Reading a nanobody against a paired-arginine site

Two arginines sit side by side on a helix, and they give this site its character: a concentrated patch of positive charge with small, plain residues close by. They belong to a protein of the AbrB/MazE/SpoVT family of DNA-binding domains, from Microbacterium, and the question today is what a nanobody needs in order to hold on to them. Everything I show you, structures and outcomes alike, is computed at the modelled interface, not measured at a bench.

The target sequence: MSGLLVHGPRMIGARRQLSIPRRVLVSAGIEVPGRVRFEVAEGVVCVRRAEEGEEGAQMVSKVGQLVTPPWVMQTLGVGVGGAIYARPRADAVVEVLAGSRLQFELEGAA
The starting nanobody: QVQLQESGGGLVQPGGSLRLSCAASGTISNFDDAGWYRQAPGKERELVASILDGGLPLYAESVEGRFTISRDNVKNTLYLQMNSLKPEDTAMYYCRDFDTDSWGQGTQVTVSS

Backbone model:
């Protein structure tokens, strides 16, 4: 039973702003400022390093601020003011999780 | 300005082990949030292991199970234990303190039969 390394909560702002701490992004291998995109991998919303010109890519700021595409809020089941958590993975991926997903994972692991 | 200095690199046969150390010169690095990177010839520098204060270590898939990052907060030293070394681990290895955004000068690891 491994401990969960999650960071949060962070609240999604009125214009879908989301801040993931720089330390979390860098520990996963995502430099800031830098290019990232949102995607779903294995049923989990993720932010990953993106290449220049890649569709759906955006700049994450030096302080870790980015904008969630509208589909992310729908997929996570959260709205503006909703809480999310960040879980770094190596190889330039950070998972983005709602609290309900964390509760599901904790119950499944126990 | 904090400077970091790696040591412990060298020539080793496949299957061997090395332990890298990273020490700060100056006063203020404590490696709370830190990582090890490597750069092989002709390749981009890549993160191989990282550790955050209060967190579990993270490892690149290529080294997971073989490398272990750790730190000694009393000595302000970051370590990378490298076991079961393979030729593809040959690279210049760098430490980085994420909080100060400081890099070491690098230590060469060469795995050759």
């Amino acid at each position: 039973m491994s401990g969960l390394l999650v960071h949060g909560p962070r609240m999604i702002g009125a214009r879908r702003q989301l801040s993931i701490p720089r330390r979390v992004l860098v520990s996963a291998g995502i430099e800031v400022p830098g290019r990232v995109r949102f995607e779903v991998a294995e049923g989990v919303v993720c932010v990953r390093r993106a290449e220049e010109g890649e569709e759906g890519a955006q700049m994450v700021s030096k302080v870790g601020q980015l904008v969630t595409p509208p589909w992310v809020m729908q997929t996570l089941g959260v709205g503006v003011g909703g809480a999310i958590y960040a879980r770094p993975r190596a190889d330039a991926v950070v998972e983005v999780l709602a609290g309900s997903r964390l509760q599901f994972e904790l119950e499944g692991a126990a | 300005q904090v400077q970091l200095q790696e040591s412990g690199g060298g020539l080793v046969q496949p299957g061997g082990s090395l332990r890298l150390s990273c020490a700060a010169s100056g006063t203020i690095s404590n490696f709370d949030d830190a990582g090890w990177y490597r750069q092989a010839p002709g390749k981009e520098r890549e993160l191989v292991a990282s550790i955050l204060d209060g967190g579990l270590p993270l490892y690149a898939e290529s080294v997971e199970g073989r490398f272990t990052i750790s730190r000694d907060n009393v000595k302000n030293t970051l370590y990378l234990q490298m076991n079961s070394l393979k030729p593809e681990d040959t690279a210049m290895y760098y430490c980085r303190d994420f909080d100060t955004d400081s890099w070491g000068q690098g230590t060469q690891v060469t795995v050759s039969s």

Residues are numbered straight along each chain, not by an antibody scheme. The two arginines are the target's Arg22 and Arg23. Around them lie Ser27 on the same stretch of helix, Pro88 and Arg89 on a strand, and loop residues including Ser2, Gly3, Leu5, Glu31 and Asp91.

In the starting model, the binder meets the arginines with acids: Asp33 in CDR1 forms a salt bridge with Arg23, and Asp101 in CDR3 forms one with Arg22. Arg96, also in CDR3, pairs with the target's Glu31, though it sits near the like-charged Arg22. Between these charges, Ser50, Leu52 and Phe98 lie against Ser27, and Leu58 covers Pro88. This is our first current lead, and every candidate is compared with the lead of its moment.

The first candidate carries Leu56Glu/Leu58Ile, both in CDR2. In the lead, Leu56 only grazes the target's Leu5, while Leu58 rests on Pro88. Introduced into this binder, Leu56Glu/Leu58Ile is a predicted setback for binding, so the starting design stays the lead. Glu56 now lies against Ser2, and Ile58 touches both Pro88 and Ala90. Yet the backbone hydrogen bonds from the binder's Asp53 to Arg23 and from Glu61 to Asp91 disappear, which may be part of the cost. We can't divide the blame between the two edits.

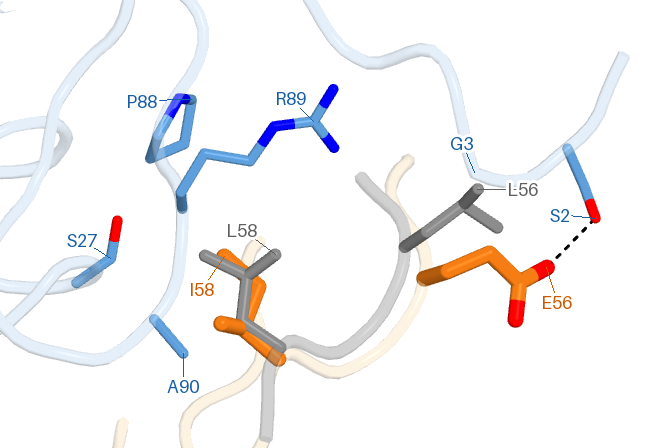
Leu56Glu/Leu58Ile in close-up, with the old side chains gray, the new ones orange and target residues blue, including Ser2, Gly3, Pro88 and Ala90. Dashes in these pictures mark polar contacts in a single prediction; the discussion ignores those that don't recur across predictions.

Next, position 58 alone: Leu58Met. The old leucine is the one resting on the target's Pro88. The Leu58Met variant shows far poorer predicted binding, and the lead is unchanged. The model no longer settles on a trustworthy placement for the binder, so there are no new contacts to read. Methionine is also hydrophobic, so losing greasiness is not the answer; its longer, more flexible chain may simply suit Pro88 less well.

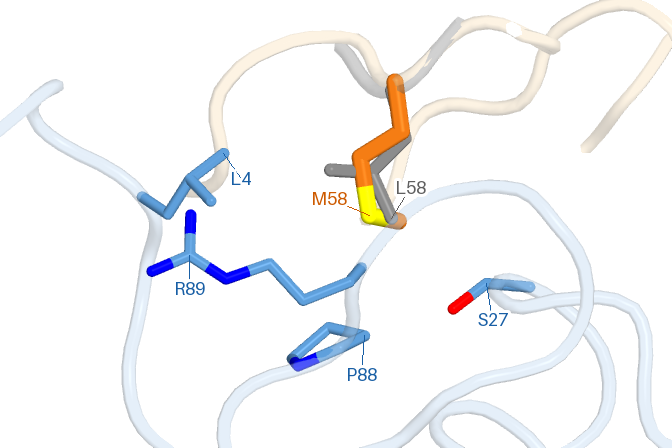
Leu58Met in close-up, with the target's Leu4, Ser27, Pro88 and Arg89.

Now a candidate with Gly55Tyr/Asp101Gly. Gly55, in CDR2, makes only slight contact with the target's Leu5; Asp101 holds the salt bridge with Arg22. Carrying Gly55Tyr/Asp101Gly, the binder is modelled to bind much worse than the current lead, which we keep. Again the binding position becomes uncertain. Glycine cannot offer Arg22 a negative charge, a likely part of the problem, but the bulky tyrosine arrives at the same time and could share the blame.

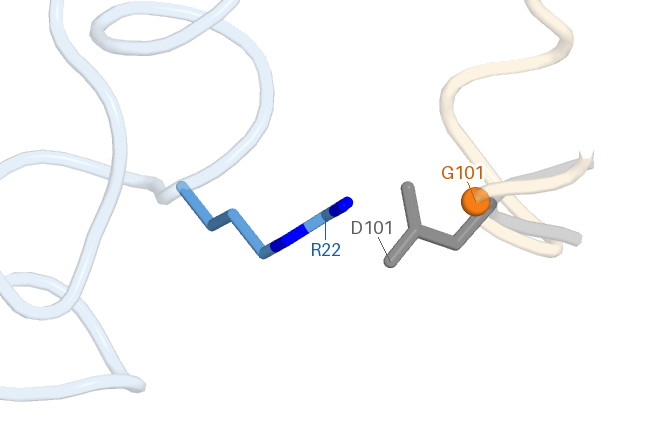
Asp101Gly in close-up, laid onto the earlier design's pose, with the target's Arg22.

The next candidate is Asp53Gly/Arg96Leu. Asp53, in CDR2, reaches Arg23 through a backbone hydrogen bond, and Arg96 forms the salt bridge with the target's Glu31. With Asp53Gly/Arg96Leu, this binder is predicted to grip the target far worse, and the lead stays put. No dependable arrangement emerges from the model. Leucine has no charge with which to answer Glu31, so that lost pairing is a reasonable suspect, though the pair of edits cannot prove it.

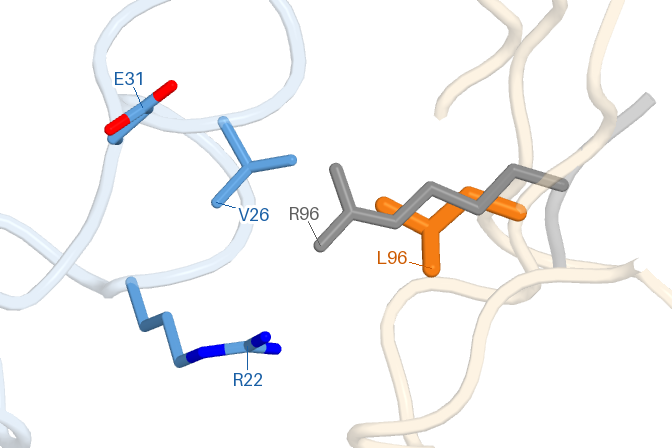
Arg96Leu in close-up, with the target's Arg22, Val26 and Glu31.

Then we take Ser50Arg/Phe98Leu. Ser50, in CDR2, uses its side chain to hydrogen-bond to the backbone of the target's Ser27. Phe98, in CDR3, packs against Val26 and Ser27, while its own backbone hydrogen-bonds to Arg22. The Ser50Arg/Phe98Leu mutation is predicted to compromise affinity for the target severely, so the lead holds. The model loses its confidence in where the binder sits. One plausible reason is that Arg50 brings a large positive group to a site already rich in arginine; what Phe98Leu contributes remains open.

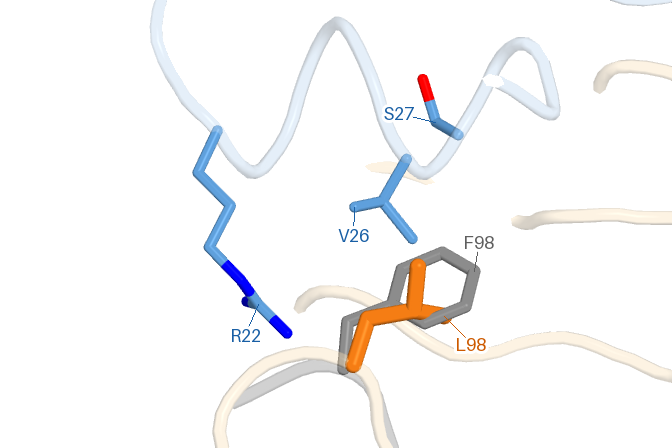
Phe98Leu in close-up, laid onto the earlier design's pose, with the target's Arg22, Val26 and Ser27.

Phe98 comes up again in Phe98Ser/Asp101Tyr. The old pair are that same phenylalanine, against Val26 and Ser27, and the aspartate bridged to Arg22. If we introduce Phe98Ser/Asp101Tyr, what we expect to see is much looser binding, and the lead does not change. No reliable interface is left to describe. Serine gives up most of the hydrophobic surface and tyrosine gives up the acid, so either loss, or both, could matter.

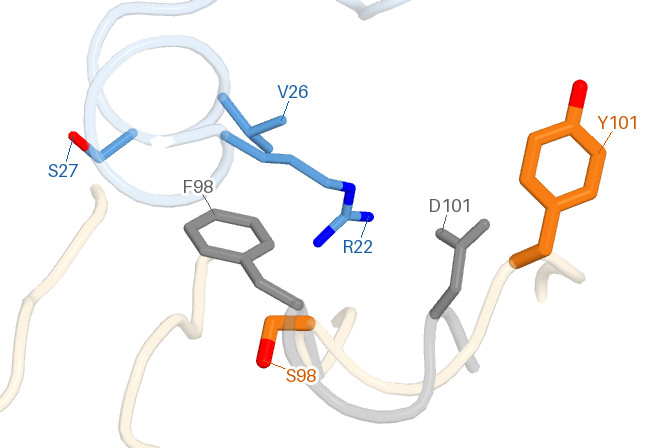
Phe98Ser/Asp101Tyr in close-up, laid onto the earlier design's pose, with the target's Arg22, Val26 and Ser27.

Here is a cleaner question: Ser50Asp, by itself. The serine being replaced touches Ser27 and hydrogen-bonds to its backbone. Introduced into this binder, Ser50Asp is a large predicted setback for binding, and the lead remains. You might have hoped that an acid would please the nearby arginines, but the model finds no convincing placement. Aspartate is larger than serine and charged, and probably a poor substitute beside Ser27.

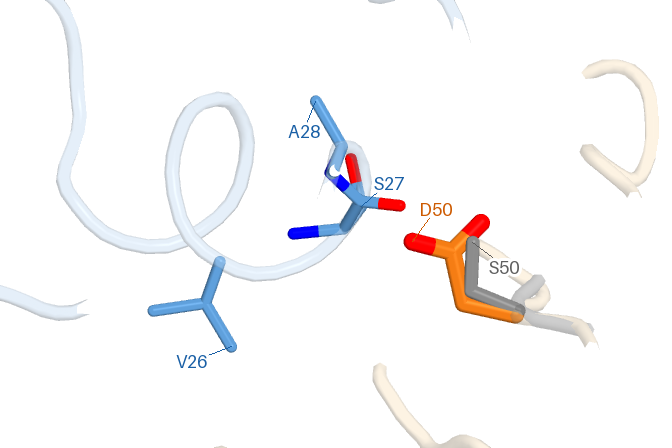
Ser50Asp in close-up, laid onto the earlier design's pose, with the target's Val26, Ser27 and Ala28.

Back to the edge of CDR2, with Leu56Asn. The leucine there has only that passing contact with the target's Leu5. The Leu56Asn variant shows unchanged predicted binding, so it is not carried forward. Asn56 gains a hydrogen bond to the backbone of Gly3, while Asp53 loses its backbone bond to Arg23. One polar contact arrives and another leaves, which may be why the balance barely moves.

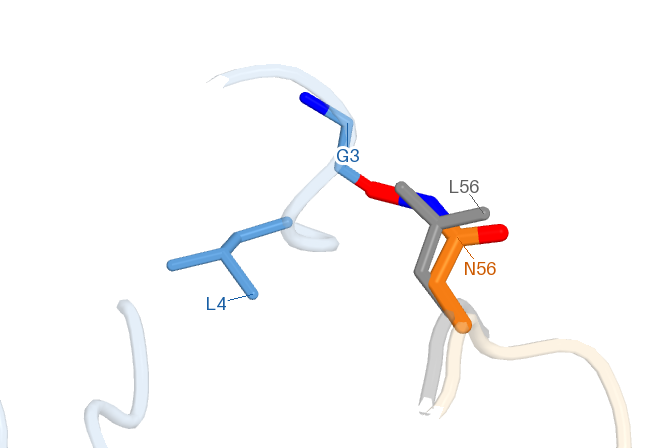
Leu56Asn in close-up, with the target's Gly3 and Leu4.

The next candidate combines Leu52Phe/Phe98Tyr. Leu52, in CDR2, packs against Arg23 and Ser27; Phe98 has the contacts we know, with Arg22, Val26 and Ser27. Carrying Leu52Phe/Phe98Tyr, the binder is predicted to bind much worse than the current lead, which we retain. The binding position is lost to us once more. Both new side chains are larger than the old ones, so crowding is possible, but we can't say at which position.

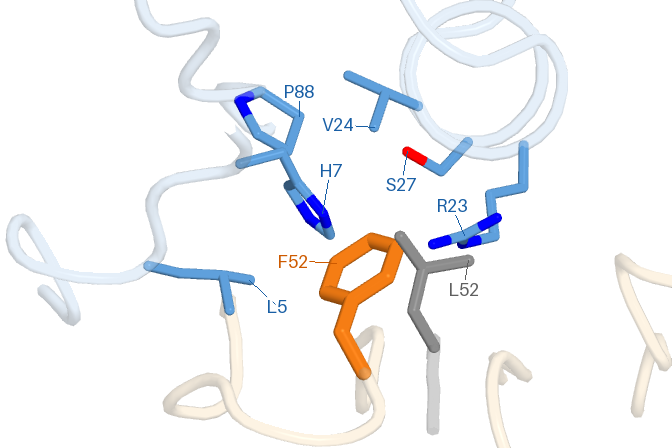
Leu52Phe in close-up, with the target's Leu5, His7, Arg23, Val24, Ser27 and Pro88.

Now Leu56Glu returns with a different partner: Leu56Glu/Tyr59Ser. Leu56 and Tyr59, both in CDR2, make only marginal contacts, with the target's Leu5 and Ala90 respectively. With Leu56Glu/Tyr59Ser, this binder is predicted to grip the target better, and it becomes the current lead, both edits included. The contacts hardly explain it. Glu56 just reaches Ser2, Ser59 still only brushes Ala90, and Asp53's backbone bond to Arg23 is gone. Neither edit can claim the gain alone.

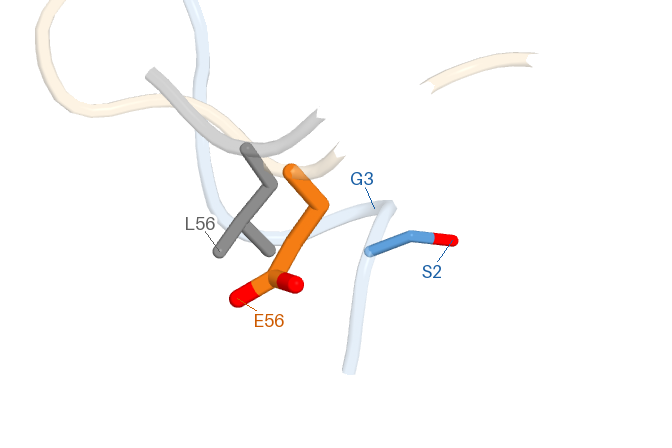
Leu56Glu in close-up, with the target's Ser2 and Gly3.

On this new lead we try Gly54Glu/Asp101Ser. Gly54, in CDR2, lies lightly against the target's Leu5, and Asp101 is still bridged to Arg22. The Gly54Glu/Asp101Ser mutation is predicted to compromise affinity for the target severely, so the lead stands. The model offers no interface we can trust. Serine is polar but uncharged, so it can't replace the salt bridge to Arg22; the added glutamate may matter as well.

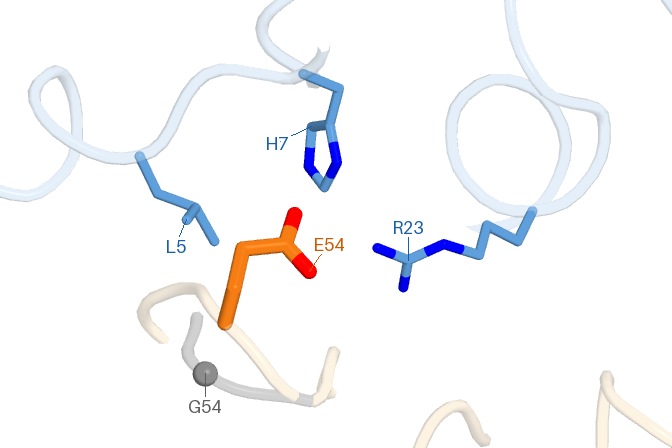
Gly54Glu in close-up, laid onto the earlier design's pose, with the target's Leu5, His7 and Arg23.

Next comes Ser50Leu/Arg96Gln. This replaces the serine bonded to Ser27's backbone and the arginine paired with Glu31. If we introduce Ser50Leu/Arg96Gln, what we expect to see is looser binding, and the lead is kept. This time the binder settles somewhere else. Leu50 lies against the target's Leu102, Gln103 and Leu106, while Gln96 packs on Leu5 and hydrogen-bonds to the backbone of Val6. A greasy leucine may favor that leucine-bearing surface, but the two edits together leave the cause of the shift unsettled.

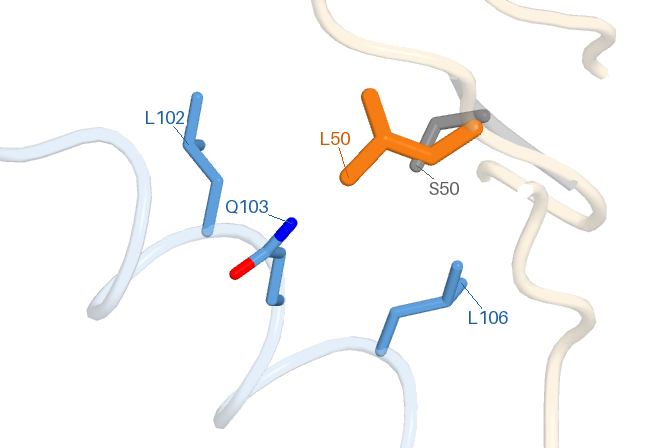
Ser50Leu in close-up, the old binder laid onto the new pose, with the target's Leu102, Gln103 and Leu106.

The following candidate touches the charge network directly: Asp33Ala. Asp33 packs on Arg23 and forms a salt bridge with it. Introduced into this binder, Asp33Ala is a predicted improvement for binding, and it joins Leu56Glu/Tyr59Ser in the new lead. Ala33 still rests on Arg23, while the binder's Asp53 and Asp99 now both form salt bridges with that arginine. Leu52 also gains contact with His7, though Leu47 loses Gly29. Probably the two remaining acids more than cover for the one removed.

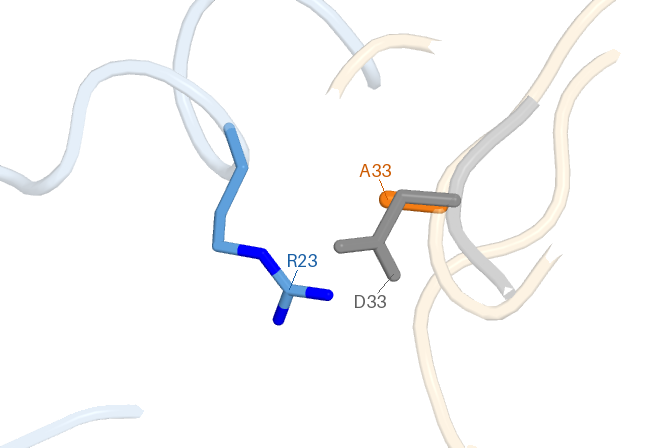
Asp33Ala in close-up, with the target's Arg23.

From here we test Ser59Arg. Ser59 has only its faint contact with the target's Ala90. The Ser59Arg variant shows unchanged predicted binding, so the serine stays. Arg59 also does no more than skim Ala90. A large, charged side chain that finds no partner has little to add, and here it seems to do little harm.

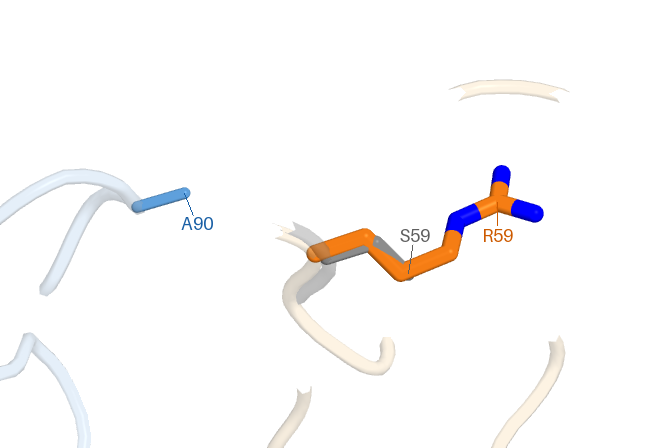
Ser59Arg in close-up, with the target's Ala90.

Ser50 gets its gentlest change yet: Ser50Thr. The serine is still hydrogen-bonded to Ser27's backbone. Carrying Ser50Thr, the binder is modelled to bind much worse than the current lead, which we hold on to. Once again the model cannot place the binder with confidence. Threonine keeps the hydroxyl and adds only a little bulk, so size looks like the likely difficulty.

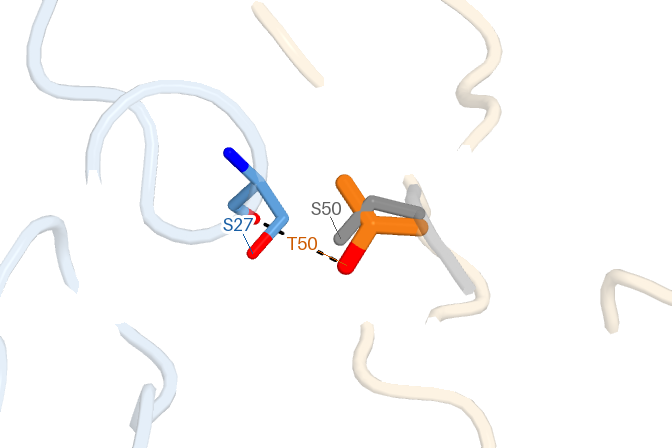
Ser50Thr in close-up, with the target's Ser27.

And then Asp53Thr. In this lead, Asp53 is one of the two acids bridged to Arg23. With Asp53Thr, this binder is predicted to grip the target about the same, and the edit is not adopted. Thr53 merely brushes Leu5, and Leu52 lets go of His7. Arg23 still has its salt bridge with Asp99, which may be why losing one acid costs so little.

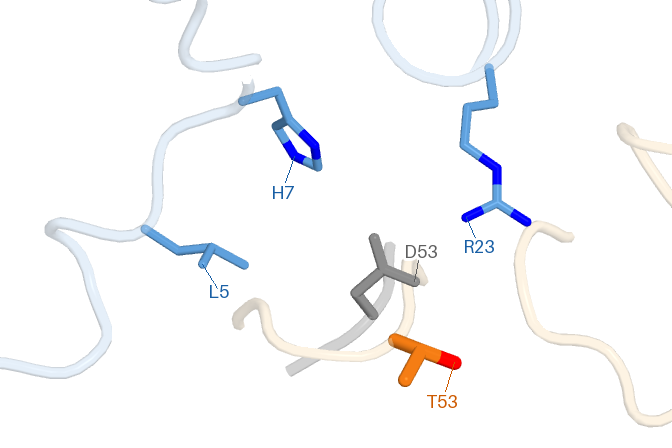
Asp53Thr in close-up, with the target's Leu5, His7 and Arg23.

That completes the series. The overall best is the starting nanobody with Leu56Glu, Tyr59Ser and Asp33Ala, and its predicted binding is far better than the start's.

The final nanobody: QVQLQESGGGLVQPGGSLRLSCAASGTISNFDAAGWYRQAPGKERELVASILDGGEPLSAESVEGRFTISRDNVKNTLYLQMNSLKPEDTAMYYCRDFDTDSWGQGTQVTVSS

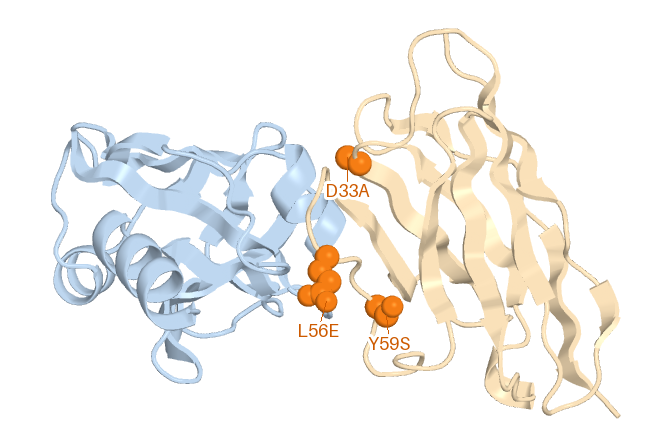
The whole final complex, target pale blue and binder pale orange, with the side chains that differ from the start shown as orange spheres.

So what does this target want from a binder? The predictions favor acids for the two arginines, but not at every possible position. Asp101 faces Arg22, and glycine, tyrosine and serine there all come out far worse, though always alongside another edit. Arg23 is more forgiving: Asp53 and Asp99 can serve it, Asp33 is better as alanine, and Asp53 itself can become threonine at little predicted cost.

The clearest lesson is at position 50: keep it small, with a hydroxyl that can bond to Ser27's backbone. Aspartate and threonine each fail there alone, and arginine and leucine fail in company. Beside it, the predictions favor keeping Phe98 against Val26 and Ser27, and Leu52 near Arg23 and Ser27, although their replacements were only tested in pairs. At 58, keep leucine over Pro88: methionine alone is far worse, and isoleucine fares worse with a partner.

Keep Arg96 for Glu31, with the same caution about paired edits, and be wary of adding bulk at Gly54 or Gly55. The rim is where there is freedom. Position 56 accepts asparagine, and glutamate in the right company; position 59 accepts serine or arginine. If you want to explore, the predictions favor starting there and leaving the center of the interface alone.